Side-chain changes in a minibinder against RuvA

The site on Clostridium beijerinckii RuvA, a subunit of the Holliday junction branch migration complex, poses a mixed chemical problem. A binder must cover nonpolar side chains on two helices while accommodating the charged residues around them and the exposed backbone of a loop. All structures and binding effects described here come from computation, not measurement.

Target sequence: MYEYIKGKYIGINKDYVIVENSGIGYKIFTSGATMSSMPKNGEEIMLYLEQIVREDFIGLYGFDSKEELEMFKLLLTVSGVGPKAALSLLSISRVNNLKYAIMIGDEKHICRGVGIGKKTAARIILEIKDKLKPDELVDSSLEIDTKDNENVMALSEALSALIALGYSEKEAESVLKKIDKNDSVENIIKNALKALMG

Starting binder sequence: SEYELKRELAELIKAQVRILVMVLGGKVKMEGMAEMLMKFSVPQLKVIASVVHSLLEDNIDKVRANPEALKAYDEAKARYEYLMQQ

Predicted complex (target, then binder):
Amino acid sequence: MYEYIKGKYIGINKDYVIVENSGIGYKIFTSGATMSSMPKNGEEIMLYLEQIVREDFIGLYGFDSKEELEMFKLLLTVSGVGPKAALSLLSISRVNNLKYAIMIGDEKHICRGVGIGKKTAARIILEIKDKLKPDELVDSSLEIDTKDNENVMALSEALSALIALGYSEKEAESVLKKIDKNDSVENIIKNALKALMG
Amino acid sequence: SEYELKRELAELIKAQVRILVMVLGGKVKMEGMAEMLMKFSVPQLKVIASVVHSLLEDNIDKVRANPEALKAYDEAKARYEYLMQQ
């Protein structure tokens, strides 16, 4: 029902933030990443919202980026993944690192989420991987995440290159799990090819 | 044209990979490789070509030990050097 809220940041209470708009204080559940970006009390913010309505629960979930909201909604499509588990995943790493873990099938990373066991992690990977397109190059001049975004893009390019060079998706993913990802796309591809041919 | 350059880069990369298979072994799906490579941009194709060229140079002793590979390598290297300047 609600797309977003603009209002004054009032404060935090455990696992939600309070945003005041027109005399109403909205309780908004969110991720650790969004909580860490909150300004001083009284300052204006905008959060993108998802309302969740159940028989015995109505909740607002909010994020400071559309990318985080879209990942939250995507995670909720997976059987066994509720809002608490989805927020946990968005709290242990940035959205792009979570996308990376899903793309290469890193179950250990996904299992760090609260209430997420090995079977649920495998379902997340299986069901979401195809929805993470390897590439729309989008220059984002967003702040502190620039290095992480470049690493995800380099890995996505490397995966696509390995598949084009005649390796299966399974082979390419397996070798890329073992490669130092803090490197140029050139070196990632080269090291992966060395491992595949050796 | 850009299309022609991409096609030439894709064919170069295919030739480079064939040489690597000749000297290192293994199985690589060559069918459809050029078509898949056409989905990349020119800068991306140049990156791939440079990486595969670098791997050929790392294994130049094995290339020189195989007369068919050496002949193919000499041809591919000349084409690589030309296309990287485009």

The binder has 86 residues, so every residue numbered above 100 belongs to the target. Initially, the binder's first helix touches Met197, the following loop lies against Gly166 and Tyr167, and its second helix and Phe40 cover the patch around Ala164. Its third helix runs past Glu186 and Lys190. Each variant is compared with the working design, the best so far.

V28P+P43R is predicted to stabilize the complex with the target. In the binder's loop, Pro28 keeps valine's contacts with Gly166 and Tyr167 and may restrict backbone motion. In the third helix, Arg43 forms a salt bridge with target Glu157, where proline had no steady contact. This variant cannot separate their contributions, and both mutations enter the working design.

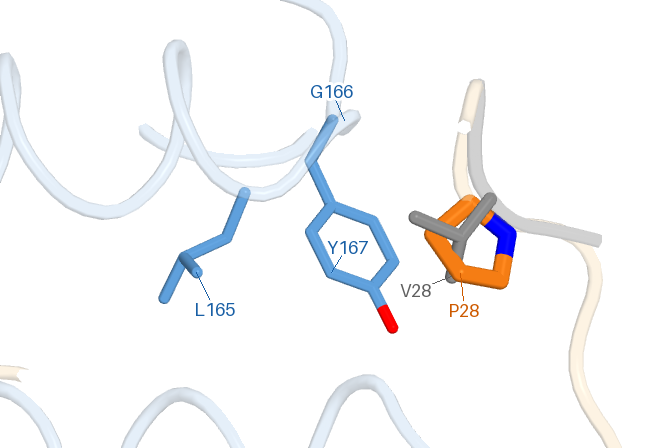
V28P is shown beside target Leu165, Gly166 and Tyr167, with the old side chain gray, the new one orange and target residues blue. The close-ups each come from a single predicted structure, whose polar contacts are dashed; the description keeps to bonds found in a majority of the models.

Carrying M33Y, the binder is expected to bind worse than the working design. Met33, in the second helix, rests against target Leu165, which tyrosine only grazes. Binder Pro28 loses its contacts and Lys29 its backbone hydrogen bond to Gly166, although Lys29 gains a salt bridge with Glu171. The rigid ring may be too bulky here.

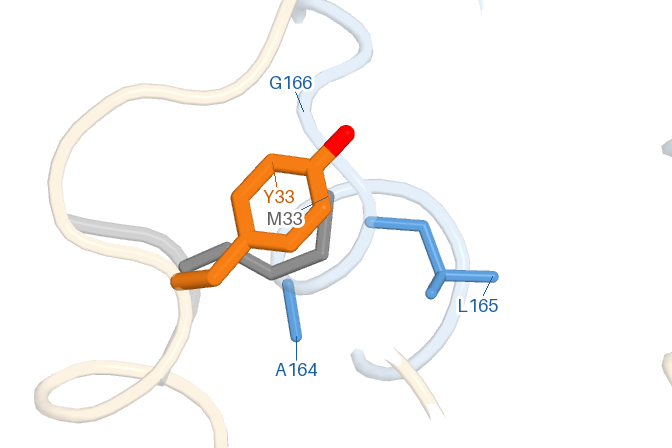
M33Y is shown with target Ala164, Leu165 and Gly166.

Grafting P28H+R43N onto the working design loosens its predicted grip. His28 hydrogen-bonds to Tyr167 and the Leu165 backbone, but binder Lys29 parts from Gly166, and neutral Asn43 gives up the salt bridge to Glu157. The new bonds apparently fail to offset the losses, though either mutation could be responsible.

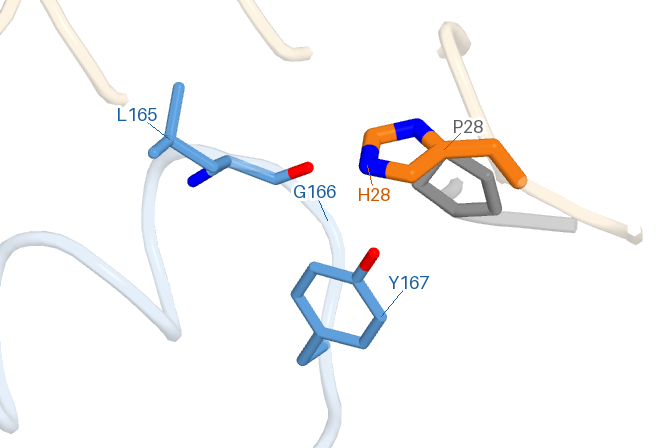
P28H is shown with target Leu165, Gly166 and Tyr167.

R43S leaves the computed stability of the complex about unchanged. Serine makes no steady target contact, and binder Phe40 loses touch with Ala161. The salt bridge to Glu157 thus seems dispensable, as ion pairs competing with water often are. The working design retains Arg43.

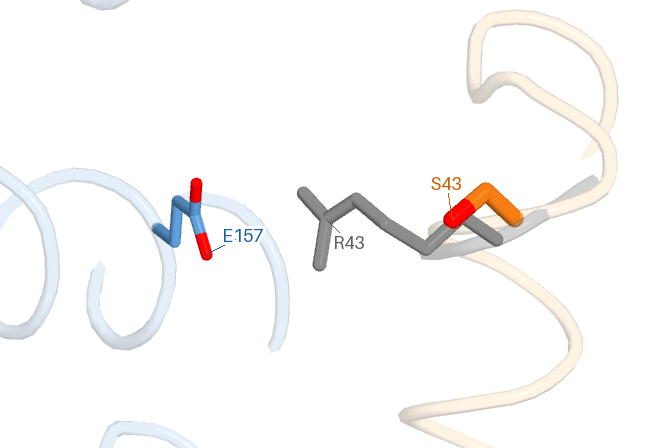
R43S is shown with target Glu157.

With P28Y+L37R+Q44H, the binder is predicted to bind far worse. In the third helix, His44 hydrogen-bonds to Glu157, which glutamine only brushed, and reaches Asp139, Leu142 and Glu143. However, Arg37 abandons leucine's contact with Ala164, Tyr28 shifts to Leu165, and the backbone bond to Gly166 disappears. Losing nonpolar cover over Ala164 is a plausible cost, but it is not isolated.

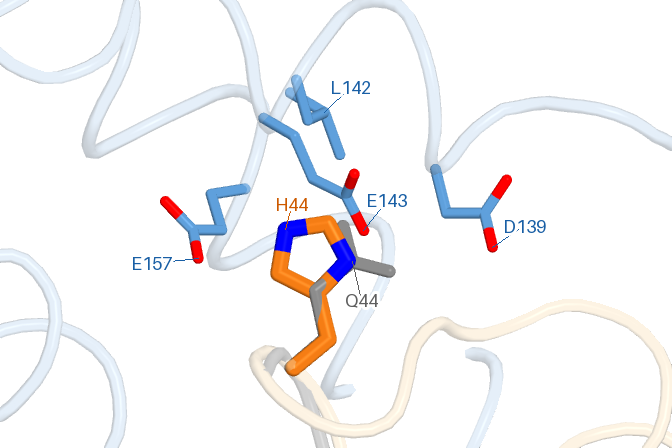
Q44H is shown with target Asp139, Leu142, Glu143 and Glu157, with the old binder laid onto the new pose.

Adding P28V+F40I weakens the modelled hold on the target. Binder Phe40 spans Ser160, Ala161 and Ala164, whereas the smaller, branched isoleucine reaches only Ala164. Val28 makes just glancing contacts, and Lys29 again separates from Gly166. A flat ring may cover these small target side chains more effectively.

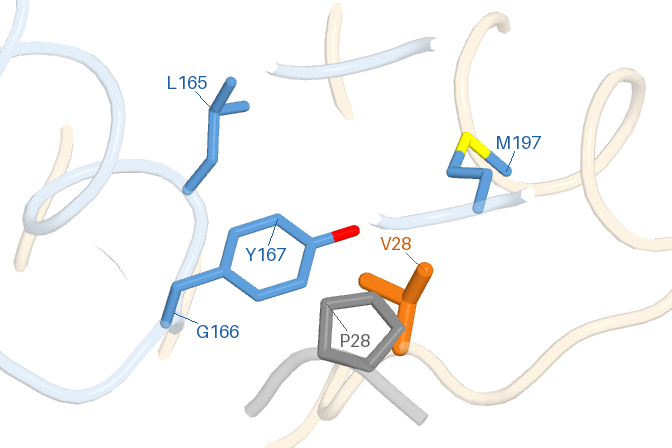
P28V is shown with target Leu165, Gly166, Tyr167 and Met197.

M33N+S54T has little effect on the predicted stability of the complex. Asn33 trades contact with Leu165 for a backbone hydrogen bond to Ala164, while Thr54, in the third helix, touches Lys190 without serine's hydrogen bond. The binder's loop rearranges, losing its bond to Gly166 and gaining a salt bridge with Glu171. Gains and losses may balance, and neither mutation is kept.

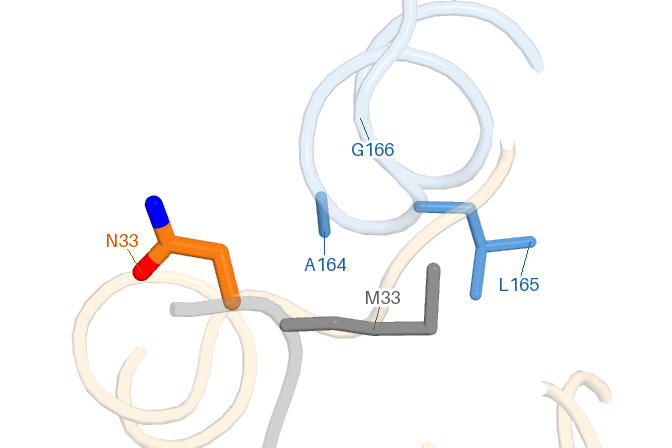
M33N is shown with target Ala164, Leu165 and Gly166.

Carrying G25I+D58Y, the binder is computed to bind worse. Loop residue Ile25 gains a backbone hydrogen bond with Met197, which glycine scarcely met. In the third helix, Tyr58 merely skims Lys194 in place of aspartate's salt bridge with Lys190, and Ser54 also loses its bond to Lys190. Depriving that lysine of polar partners may explain the decline, as may replacing a flexible glycine.

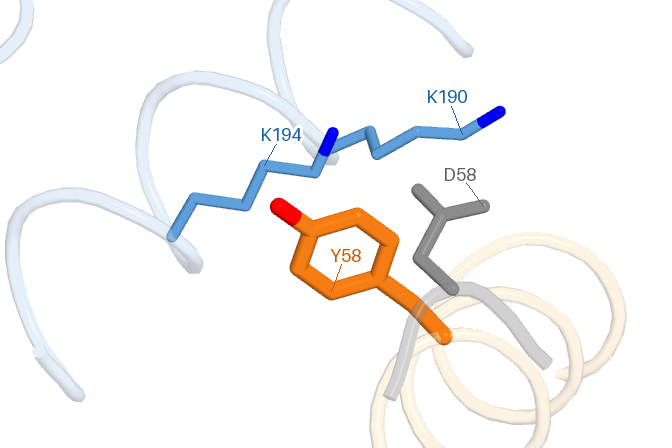
D58Y is shown with target Lys190 and Lys194.

Grafting P28V alone onto the working design leaves its predicted grip much the same. Valine keeps contact with Tyr167 but not Gly166, and the neighboring backbone hydrogen bond survives. This suggests that the earlier decline with P28V+F40I arises from F40I or from the combination. Pro28 stays.

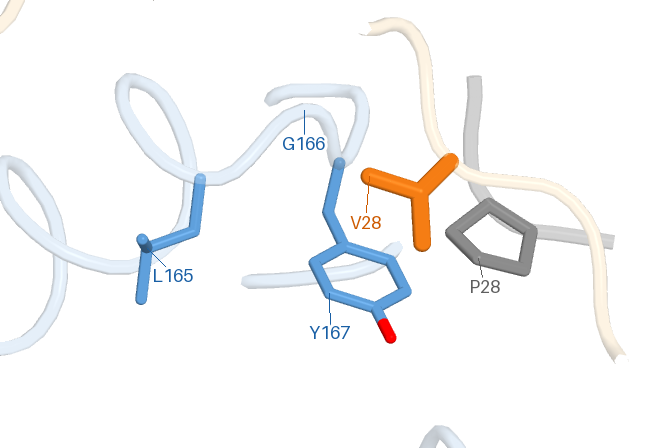
P28V is shown with target Leu165, Gly166 and Tyr167.

M33E+D61K destabilizes the modelled complex. Glu33 exchanges contact with Leu165 for a backbone bond to Ala164, and binder Pro28 leaves the target loop. Position 61, in the third helix, has no steady contact before or after. Since the Asn33 variant tolerates a similar rearrangement, the cost may come from charge near nonpolar Leu165 or from an indirect effect of Lys61.

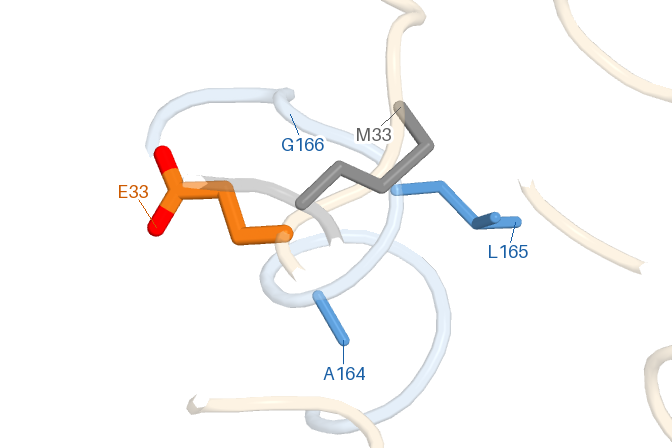
M33E is shown with target Ala164, Leu165 and Gly166.

With S54V, the binder is expected to bind worse than the working design. Valine lies against Lys190 but cannot hydrogen-bond to it as serine does, and binder Phe40 loses Ala161. Similarly shaped threonine also lacks that bond yet is tolerated alongside M33N, so polarity beside the lysine may matter more than the particular bond.

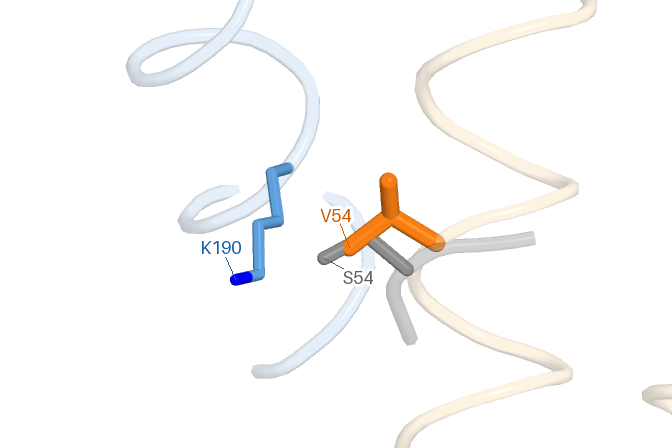
S54V is shown with target Lys190.

Introducing K29E+V47T+V51A improves the predicted grip on the target. Glu29 preserves the backbone bond to Gly166. In the third helix, Thr47 touches Val185 as well as Glu186, and Ala51 retains valine's contacts with Glu186, Ile189 and Lys190. Binder Ser50 gains a hydrogen bond to Glu186, suggesting that a less bulky, more polar face seats better here. All three mutations are carried forward.

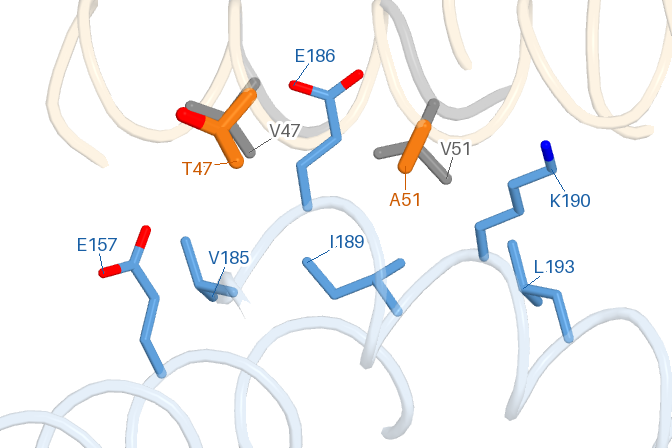
V51A and V47T are shown with target Glu157, Val185, Glu186, Ile189, Lys190 and Leu193.

V21T+E29K leaves the modelled complex about as stable as before. Position 21, in the first helix, hardly reaches Met197 as either valine or threonine. Position 29 bonds to Gly166 through its backbone, which lysine and glutamate offer equally. Neither mutation is adopted.

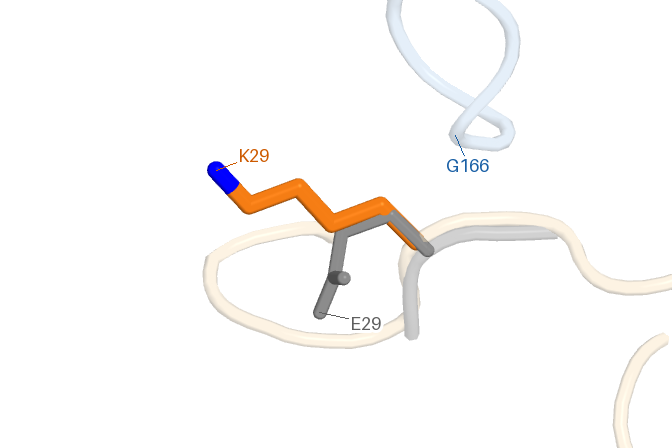
E29K is shown with target Gly166.

Carrying E29K alone, the binder is predicted to bind like the working design. The Gly166 contacts persist, although binder Leu37 and Ser50 lose some packing. Charge at position 29 appears unimportant, which points to V47T and V51A, singly or together, as the source of the earlier gain. Glu29 remains.

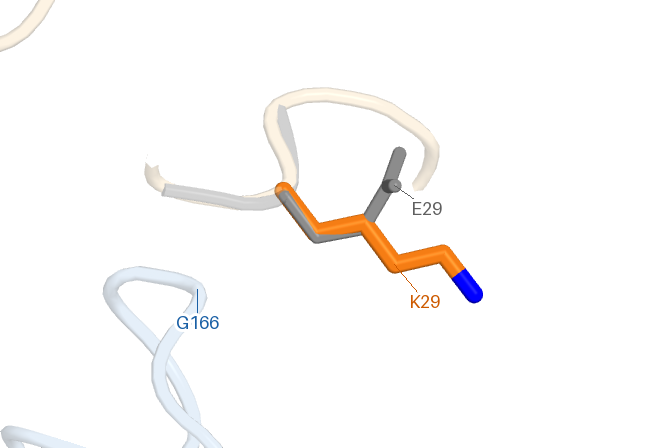
E29K is shown beside target Gly166.

Grafting M36R onto the working design slightly tightens its computed grip. In the second helix, Met36 lies against Ile163 and Ala164. Arginine gives up Ile163 but keeps Ala164 and hydrogen-bonds to its backbone. Its aliphatic stem probably preserves packing while its tip donates to the carbonyl. Arg36 joins the working design.

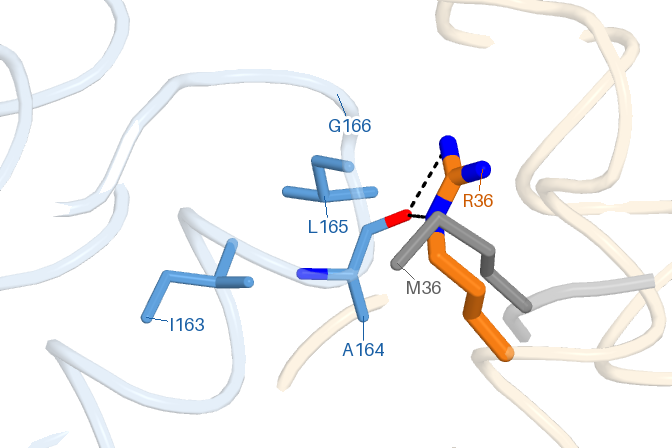
M36R is shown with target Ile163, Ala164, Leu165 and Gly166.

R36Y+F40Y+Q44N is predicted to destabilize the complex greatly. Tyr36 touches Ile163 and Ala164 without arginine's hydrogen bond, Tyr40 bonds to the Ser160 backbone but loses Ala161, and the shorter Asn44 largely withdraws from Glu157. Binder Leu24 and Pro28 also lose their contacts. Two tyrosines may crowd the Ala164 patch, though no single mutation can be blamed.

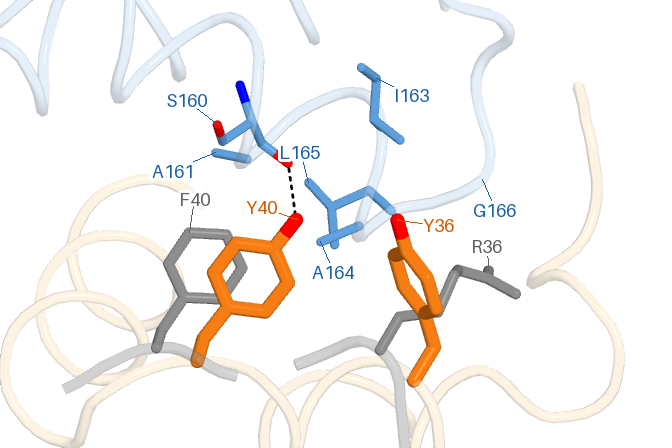
F40Y and R36Y are shown with target Ser160, Ala161, Ile163, Ala164, Leu165 and Gly166.

The best design overall carries V28P+K29E+M36R+P43R+V47T+V51A. It is predicted to bind far better than the start, with a confidently modelled interface.

Final binder sequence: SEYELKRELAELIKAQVRILVMVLGGKPEMEGMAERLMKFSVRQLKTIASAVHSLLEDNIDKVRANPEALKAYDEAKARYEYLMQQ

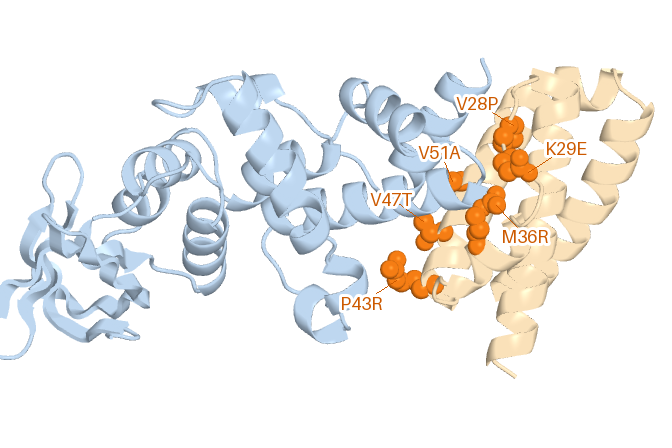
The final complex is shown with the target pale blue, the binder pale orange and side chains that differ from the start as orange spheres.

The predictions favor nonpolar cover over target Ala161, Ala164 and Leu165, supplied by binder Met33, Leu37, Phe40 and Ile48, with a slight benefit from Arg36 bonding to the target backbone. Opposite Glu186 and Lys190, they favor the compact Thr47 and Ala51 pair, accompanied by polar Ser50 and Ser54 and acidic Asp58. Binder Leu20, Leu24 and Leu55 add nonpolar contacts but, like Ile48 and Ser50, are never varied. Position 28 accepts proline or valine, position 29 accepts either charge, and the Arg43 salt bridge appears optional.

The predictions disfavor tyrosine at position 33 and valine at 54. On the less direct evidence of combined mutations, they also disfavor aromatic residues at 28, 36 and 58, glutamate at 33, arginine at 37, and isoleucine or tyrosine in place of Phe40. New hydrogen bonds appear to help mainly when the surrounding packing stays in place.